# Nanobody replacements against Sfp

The target is the 4'-phosphopantetheinyl transferase Sfp from Bacillales.

Target sequence: MTIEVYAVRLSGEPEAGIMQQLYDCVSEEKQAKAASLKQPEDQCRTLVGEALARWLIGQKWGLRPSDIRYIHNAYGKPSLDGFPNIHFNVSHSGEWVVCAISEQPVGIDIERQQYIDFSWSYHYFASEEAYDLQQRPFAERLPYFYDLWTLKESFIKQRGVGLSLPLDRFAVRVTSEGNPVLLHSPDLKEYWFKQYPVDGPYKLAVCGQERDFAEELTVLPFDTFVKSLVSVQPVS

Starting nanobody, numbered sequentially along its chain: QVQLVESGGGLVQAEGSLRLSCLVSGDYFSDGDIGWYRQAPGKQREFVARIKGGIFRTYADSVRGRFTISKDNSKKTLYLQMGSLQPEDTAVYYCRLDGKYDYWGQGTQVTVSS

Computed backbone of the complex, before any changes:
């Protein structure tokens, strides 16, 4: 099964009618979460995250909205009740919301690149990763830090274990050919990564338990995405 | 339930310094990304600084080299040391627990006079 990756670019502040449509497309729990947020852009981002995942699952596997019921593991990773072969993961940063779908466990992470203070950060990565950062010219260290961070976060999210896996217990590298690899794993399973370019100062990484990834990120224009949601009944 | 309470704002002259504090109640202080945002009059709220993953300090370009974020886990307190302040730094400063929880404080006013 090919791992597929979708992205929605958020439009500024959506009209009230569009916001209501987004509210209607997510669970009551997500509605309550979004309503508790103070900023409209935070509300929109969290609503789009669940709406995108639900829409993709419905389209890919032909499920009705009432069939899409989330359960959460001990670390908060959502999965589908009654559908153990449907896997998804959501991430958002800045103006982007992204979702990966697969028939095997999958993790996705997107991060807007921001200045980072390297003066005390190296000791929290695996020694191979810290060495790789230190060997790069200063101008390349920030982009590479976010390569490592998104790759490592996608791995942790794919496993669904949250912070229980220390960052120094596994190591990743982007080779000179531009290929992300796992240098050593905390277990005997095989894992694969793919990075996708995203418009703006972002890094996007996906980790899966199968080698076959969609070659390109599928970007859904916001208005097109919202219109496609109107044909879907509320999930609760 | 998590509450974030900012303090340490006030009036300061240009090139001056201030230290902001954010006291976090509840058990979630070390579980998420935590940071500072600000909103100047008539402008959108903007990112200032964040401790990501409990470890990595990140900064907006407009404050790098002038501001330092830190935290004290035993006191459940987030700090922002602001130096070389300019009138453009005048804003309400908000503490935020990012990610899974997305909690905001009520804000503390910082005013930098020329």
């Amino acid at each position: 099964m090919t791992i597929e990756v979708y992205a929605v670019r958020l439009s500024g502040e959506p009209e009230a009618g569009i916001m209501q449509q987004l509210y209607d497309c997510v669970s009551e729990e997500k509605q309550a979460k979004a309503a508790s947020l103070k900023q409209p852009e935070d509300q929109c981002r969290t609503l789009v995250g669940e709406a995108l995942a639900r829409w993709l699952i419905g389209q890919k596997w032909g499920l009705r909205p009432s069939d899409i019921r989330y359960i959460h593991n001990a670390y908060g990773k959502p999965s589908l009740d009654g559908f153990p072969n449907i896997h998804f993961n959501v991430s958002h940063s800045g103006e982007w919301v992204v979702c990966a779908i697969s028939e095997q466990p999958v993790g996705i992470d997107i991060e807007r690149q921001q200045y980072i203070d390297f003066s005390w950060s190296y000791h929290y990565f695996a020694s191979e990763e810290a060495y790789d950062l230190q060997q790069r010219p200063f101008a390349e260290r920030l982009p590479y830090f976010y390569d490592l961070w998104t790759l490592k976060e996608s791995f942790i999210k794919q496993r669904g274990v949250g912070l229980s896996l220390p960052l120094d217990r596994f190591a990743v590298r982007v080779t000179s050919e531009g290929n992300p690899v796992l240098l050593h794993s905390p277990d005997l399973k095989e894992y694969w990564f793919k990075q996708y370019p995203v418009d703006g100062p972002y890094k996007l990484a996906v980790c899966g338990q199968e080698r076959d990834f969609a070659e390109e990120l599928t970007v859904l224009p916001f208005d097109t995405f919202v219109k496609s949601l109107v044909s879907v009944q509320p999930v609760s | 339930q998590v509450q974030l309470v900012e303090s340490g704002g006030g009036l300061v002259q240009a090139e001056g310094s201030l230290r902001l504090s954010c006291l976090v109640s509840g058990d979630y202080f070390s579980d998420g990304d935590i940071g500072w945002y600000r909103q100047a009059p008539g402008k959108q709220r903007e990112f200032v600084a964040r401790i990501k993953g409990g470890i990595f300090r990140t900064y907006a370009d407009s404050v790098r080299g002038r501001f330092t974020i830190s935290k004290d886990n035993s006191k459940k307190t987030l700090y922002l040391q602001m130096g070389s302040l300019q009138p453009e730094d005048t804003a309400v400063y908000y503490c935020r627990l990012d990610g899974k929880y997305d909690y905001w404080g009520q804000g503390t006013q910082v005013t930098v006079s020329s």

All structures and binding changes here are computed predictions, not experimental observations.

## Mutant 1

Q: Does R57→L/T58→I/Y59→G improve binding to the target?

A: No, predicted binding is worse, so the starting design remains the parent. In its CDR2 loop, R57 and Y59 form backbone hydrogen bonds with target D117 and Y115, while R57, T58 and Y59 rest against target W120, I116 and Y115, respectively. The mutant cannot be placed reliably. Glycine removes a ring and may loosen the paired backbone, but no replacement is tested alone.

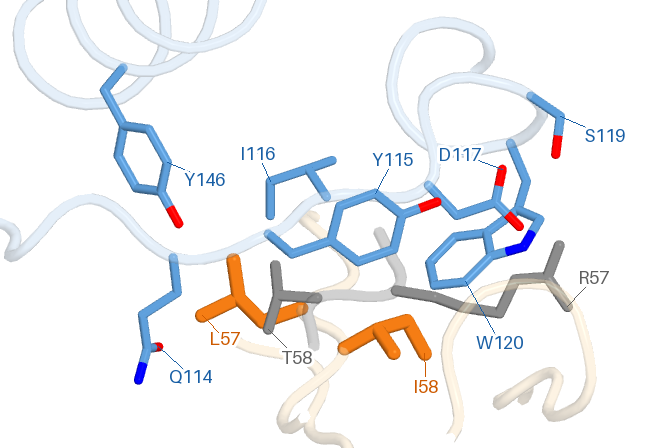
R57→L/T58→I beside target I116, D117 and W120, with old side chains gray, new ones orange and target residues blue. Only one of the repeated predictions is pictured each time, with dashes for its possible hydrogen bonds; the discussion ignores those that don't recur across predictions.

## Mutant 2

Q: Does R50→N/K52→G disrupt the binder's association with the target?

A: Yes, association is predicted to suffer, and the parent stays. Its K52 forms a salt bridge with target strand residue E111 and lies against W149, whereas binder R50 only grazes target Q114. No dependable binding mode emerges. Of the two CDR2 charges removed, lysine's seems the costlier loss.

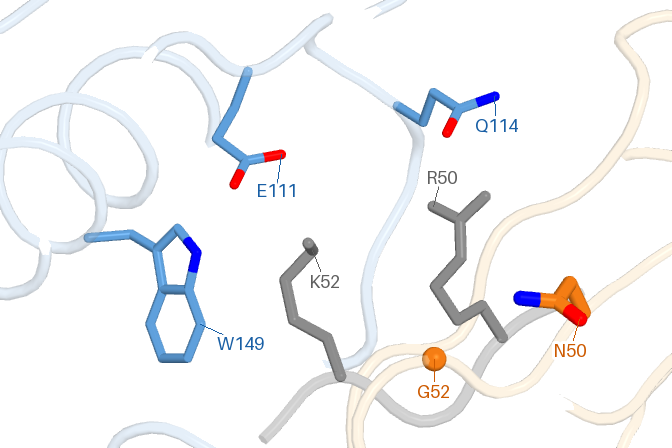
R50→N/K52→G near target E111, Q114 and W149.

## Mutant 3

Q: Is T58→W/D102→K positive, negative or null for affinity?

A: Negative, the prediction suggests, and neither replacement is kept. The parent's T58 touches target I116, and its CDR3 residue D102 touches target L37. Tryptophan may be too bulky, or the charge reversal unwelcome near target K38, but the mutant's placement is too uncertain to tell.

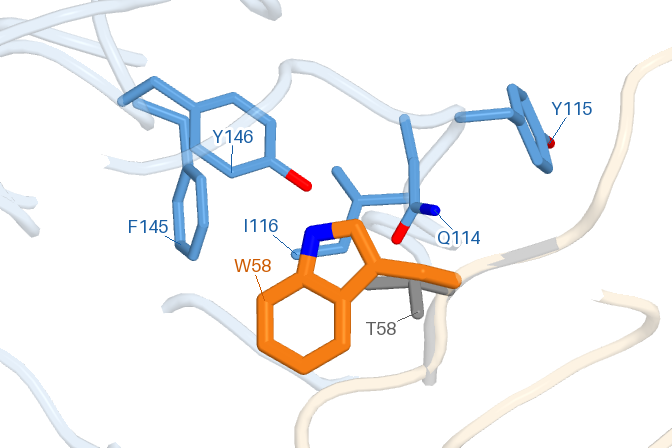
T58→W superimposed on the parent's pose, near target Q114, I116 and F145.

## Mutant 4

Q: How would you describe the impact of G53→P/F56→L/R96→M on binding?

A: Most likely negative, as modelled, so the parent stands. Its G53 brushes target W149, F56 nestles among target I116, S121, F125, F145 and W149, and CDR3's R96 pairs with target D42. Methionine cannot form that salt bridge, proline restricts the backbone, and leucine offers less surface. Without a reliable complex, their effects remain unresolved.

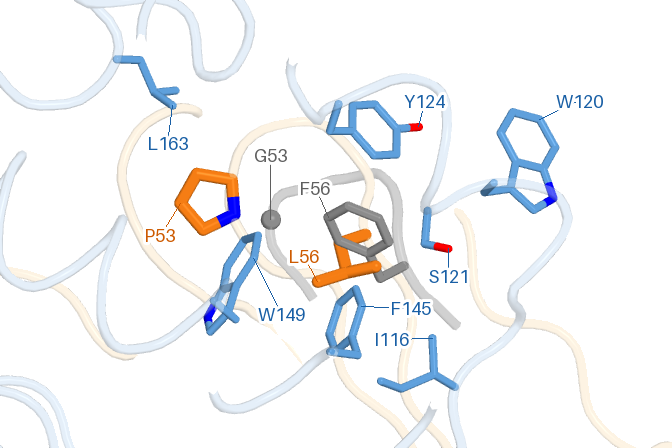
G53→P/F56→L near target I116, F145, W149 and L163.

## Mutant 5

Q: Does R57→V/T58→L confer improved recognition of the target?

A: No, predicted recognition worsens, and both replacements are dropped. The parent's R57 bonds to target D117 through the backbone and leans on W120, while binder T58 meets target I116. Nonpolar side chains look reasonable here, yet the mutant finds no convincing fit. The contacts do not explain why.

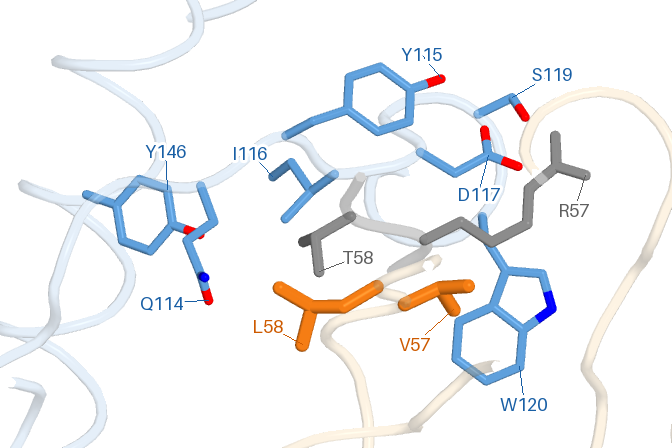
R57→V/T58→L beside target I116, D117 and W120.

## Mutant 6

Q: How would you characterise the effect of F56→Y/R96→K on binding?

A: Unfavourable: computed binding suffers, and the parent is unchanged. Tyrosine adds a hydroxyl where F56 meets the largely nonpolar patch around target F145 and W149. Lysine keeps R96's charge but may reach target D42 less well. Both explanations are tentative, since the mutant has no trustworthy placement.

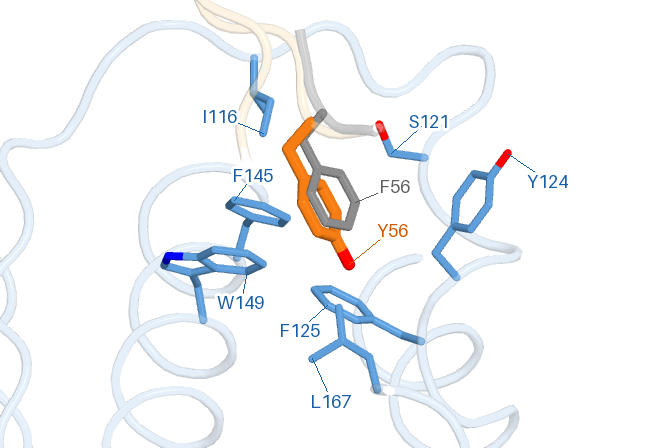
F56→Y superimposed on the parent's pose, among target I116, F125, F145 and W149.

## Mutant 7

Q: Does D31→R/R50→Y improve binding to the target?

A: No, binding is expected to weaken, so the parent is retained. Its D31, in CDR1, hardly reaches target L163, and its R50 only skims target Q114. These marginal contacts explain little, and the mutant's own are uncertain. A long, charged arginine may be a poor neighbour for leucine.

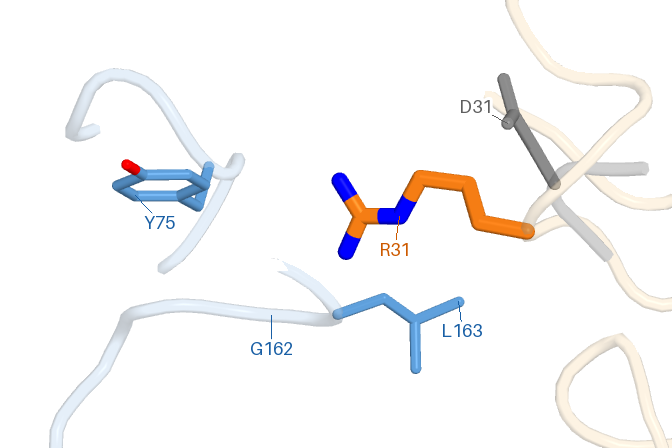
D31→R near target Y75, G162 and L163.

## Mutant 8

Q: Does K52→N/Y101→Q disrupt association with the target?

A: Yes, modelled association is disrupted, and the mutant is set aside. In the parent, K52 pairs with target E111, and CDR3's Y101 bonds through its backbone to target K33. The new contacts cannot be established, but neutral asparagine gives up the same salt bridge as K52→G, suggesting that this charge matters.

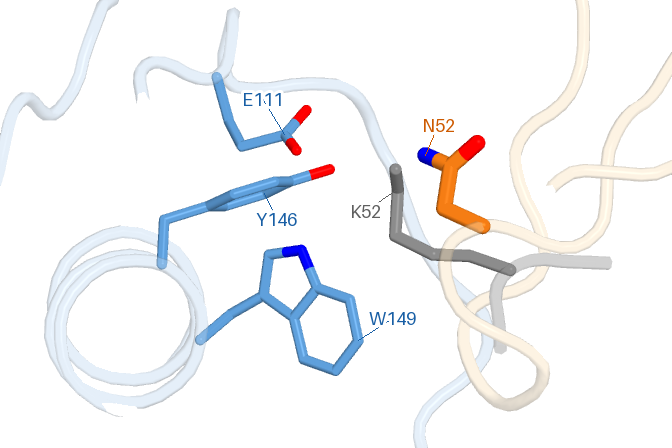
K52→N beside target E111, Y146 and W149.

## Mutant 9

Q: Would you rate R57→P/T58→V positive, negative or null for affinity?

A: Positive, by prediction, and this mutant becomes the parent. P57 keeps contact with target W120 but loses the backbone bond to D117, as proline has no amide hydrogen. V58 touches target Q114 instead of I116. Elsewhere, binder K52 and D102 gain packing against target E111 and S36, while framework R45 and F47 lose it against target Q39 and Q114.

Since the leucine/isoleucine and valine/leucine pairs appear in poorer mutants, hydrophobicity alone seems insufficient. Proline's rigidity or the compactness of V58 may suit the loop.

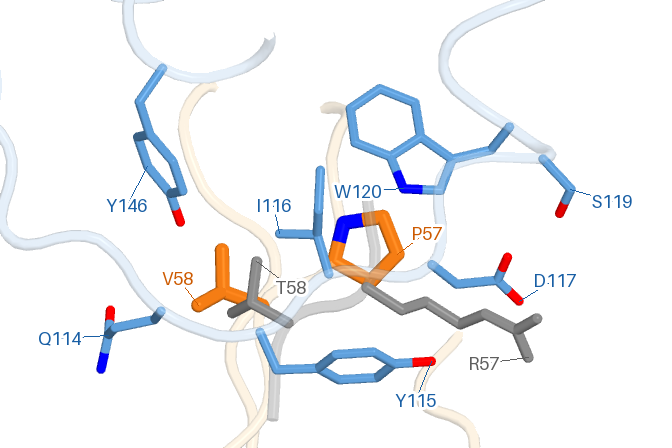
R57→P/T58→V beside target Q114, I116, D117 and W120.

## Mutant 10

Q: What impact does G54→A/I55→V/F56→L have on binding?

A: Most likely positive, as computed, and all three replacements carry forward. A54, like glycine before it, merely grazes target L163. V55 trades target Y124 and L167 for W149. L56 keeps target F145 and W149 and exchanges W120 for I116.

Smaller nonpolar side chains may settle more easily against these helical aromatics. F56→L also occurs in mutant 4, so the accompanying replacements or the changed parent seem to matter.

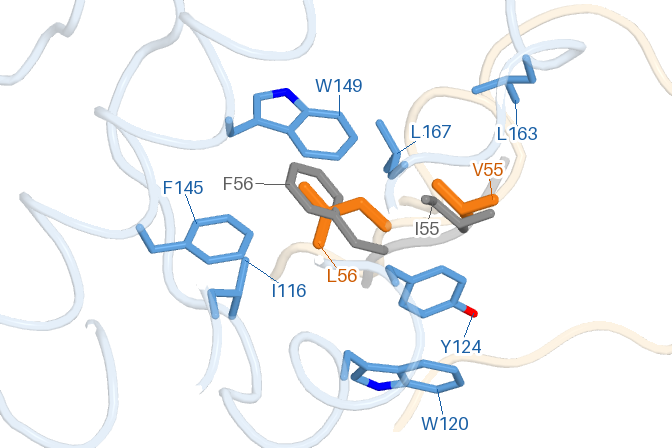
I55→V/F56→L among target I116, W120, Y124, F145 and W149.

## Mutant 11

Q: Does P57→L/Y101→F improve recognition of the target?

A: No, recognition is predicted to worsen, so the parent keeps P57 and Y101. L57 still touches target W120 and restores the backbone bond to D117. F101 retains tyrosine's contacts with target A32 and S36 but loses K33. The regained bond apparently cannot offset losing proline's rigidity, tyrosine's hydroxyl, or both.

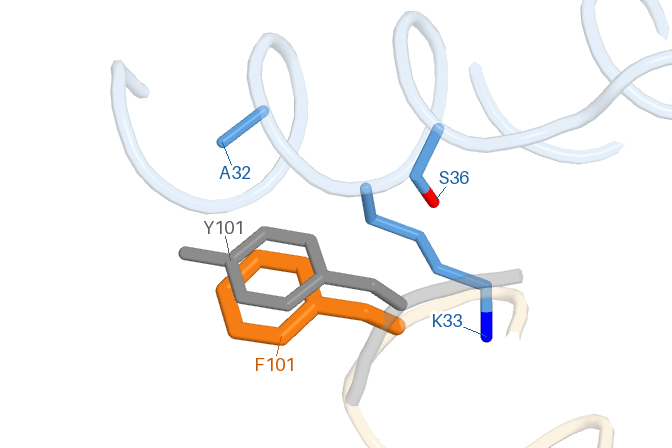
Y101→F beside target A32, K33 and S36.

## Mutant 12

Q: How would you characterise the effect of K52→E/L56→P/R96→N on binding?

A: Strongly unfavourable: predicted binding is far worse, and the parent stays. Its salt bridges from K52 and R96 to target E111 and D42 become impossible, and glutamate may repel E111. Proline may also distort the loop where L56 meets target I116, F145 and W149. No credible complex emerges, and the three effects cannot be separated.

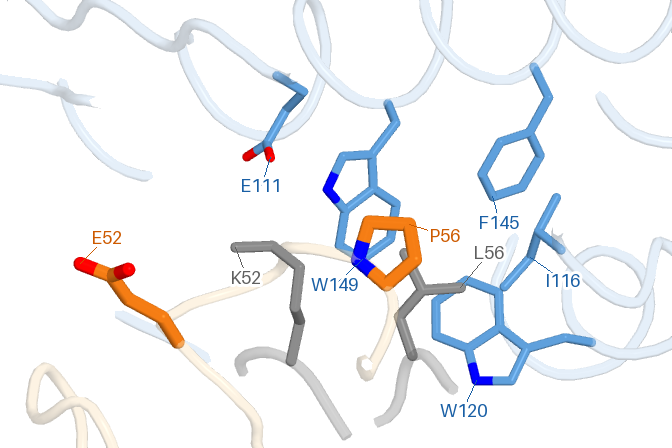
K52→E/L56→P near target E111, I116, F145 and W149.

## Mutant 13

Q: Does D31→T/I34→V improve binding to the target?

A: Yes, predicted binding improves, giving a new parent. Neither original CDR1 residue holds a steady target contact. T31 now rests against target L163, plausibly because a small, uncharged side chain with a methyl group suits leucine. V34 still makes no lasting contact, so any contribution is probably indirect. Binder K52 regains packing against target E111, lost in mutant 10, while binder R50 loses a hydrogen bond to target Q114.

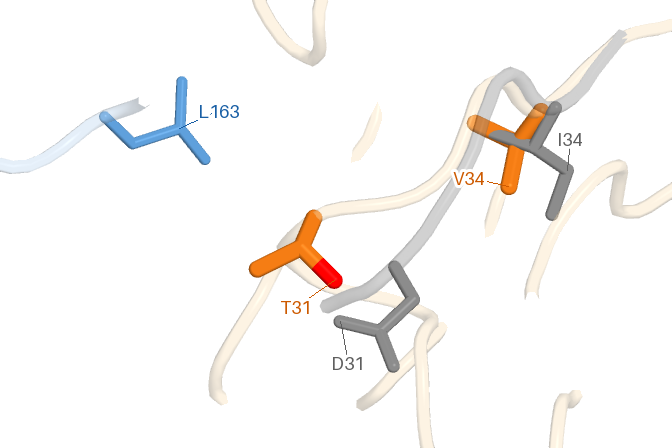
D31→T/I34→V shown with target L163.

## Mutant 14

Q: Does G53→S/V55→I disrupt association with the target?

A: No, association is predicted to strengthen, and both replacements are kept. Where G53 only brushes target L163, S53 lies against target W149. I55 preserves valine's backbone bond to target W120 and its contacts with W120 and W149, then adds L163 and L167. Restoring the starting isoleucine may fill this nonpolar space better in the remodelled loop, though serine could share the credit.

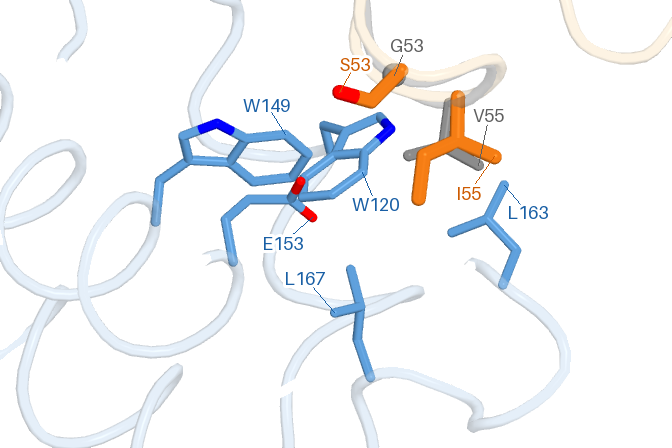
G53→S/V55→I among target W120, W149, L163 and L167.

## What this target wants

Mutant 14 is the best design overall, with far better predicted binding than the start and a confidently modelled interface. It carries D31→T/I34→V/G53→S/G54→A/F56→L/R57→P/T58→V.

Final sequence: QVQLVESGGGLVQAEGSLRLSCLVSGDYFSTGDVGWYRQAPGKQREFVARIKSAILPVYADSVRGRFTISKDNSKKTLYLQMGSLQPEDTAVYYCRLDGKYDYWGQGTQVTVSS

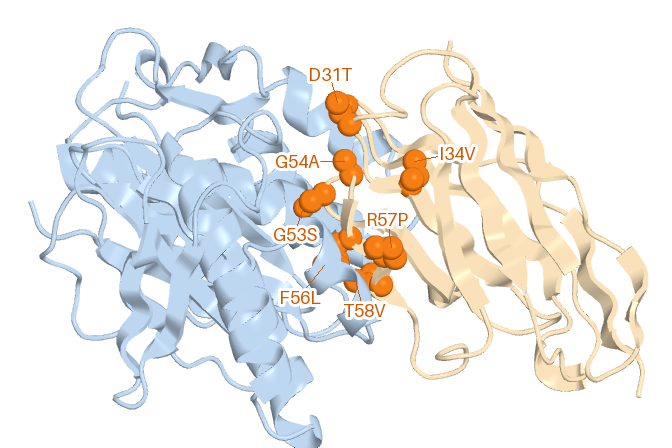
The final complex, with the target pale blue, the binder pale orange and side chains that differ from the start as orange spheres.

The predictions favour a compact, largely nonpolar CDR2. Aliphatic I55 and L56 cover the patch around target W120, F145 and W149, flanked by small S53, rigid P57 and branched V58. Binder Y59 adds packing and backbone pairing with target Y115. In CDR1, small, uncharged T31 appears suitable.

They also favour positive K52 and R96 opposite target E111 and D42. In CDR3, acidic D98 pairs with target K33, the tyrosine at 101 covers target A32, K33 and S36, and D102 hydrogen-bonds to target S36 and K38.

The predictions discourage removing or reversing these charges at 52, 96 and 102, placing tyrosine or proline at 56, replacing P57 with leucine, or going larger than valine at 58. Because every mutant combines replacements, each single-position preference remains an inference.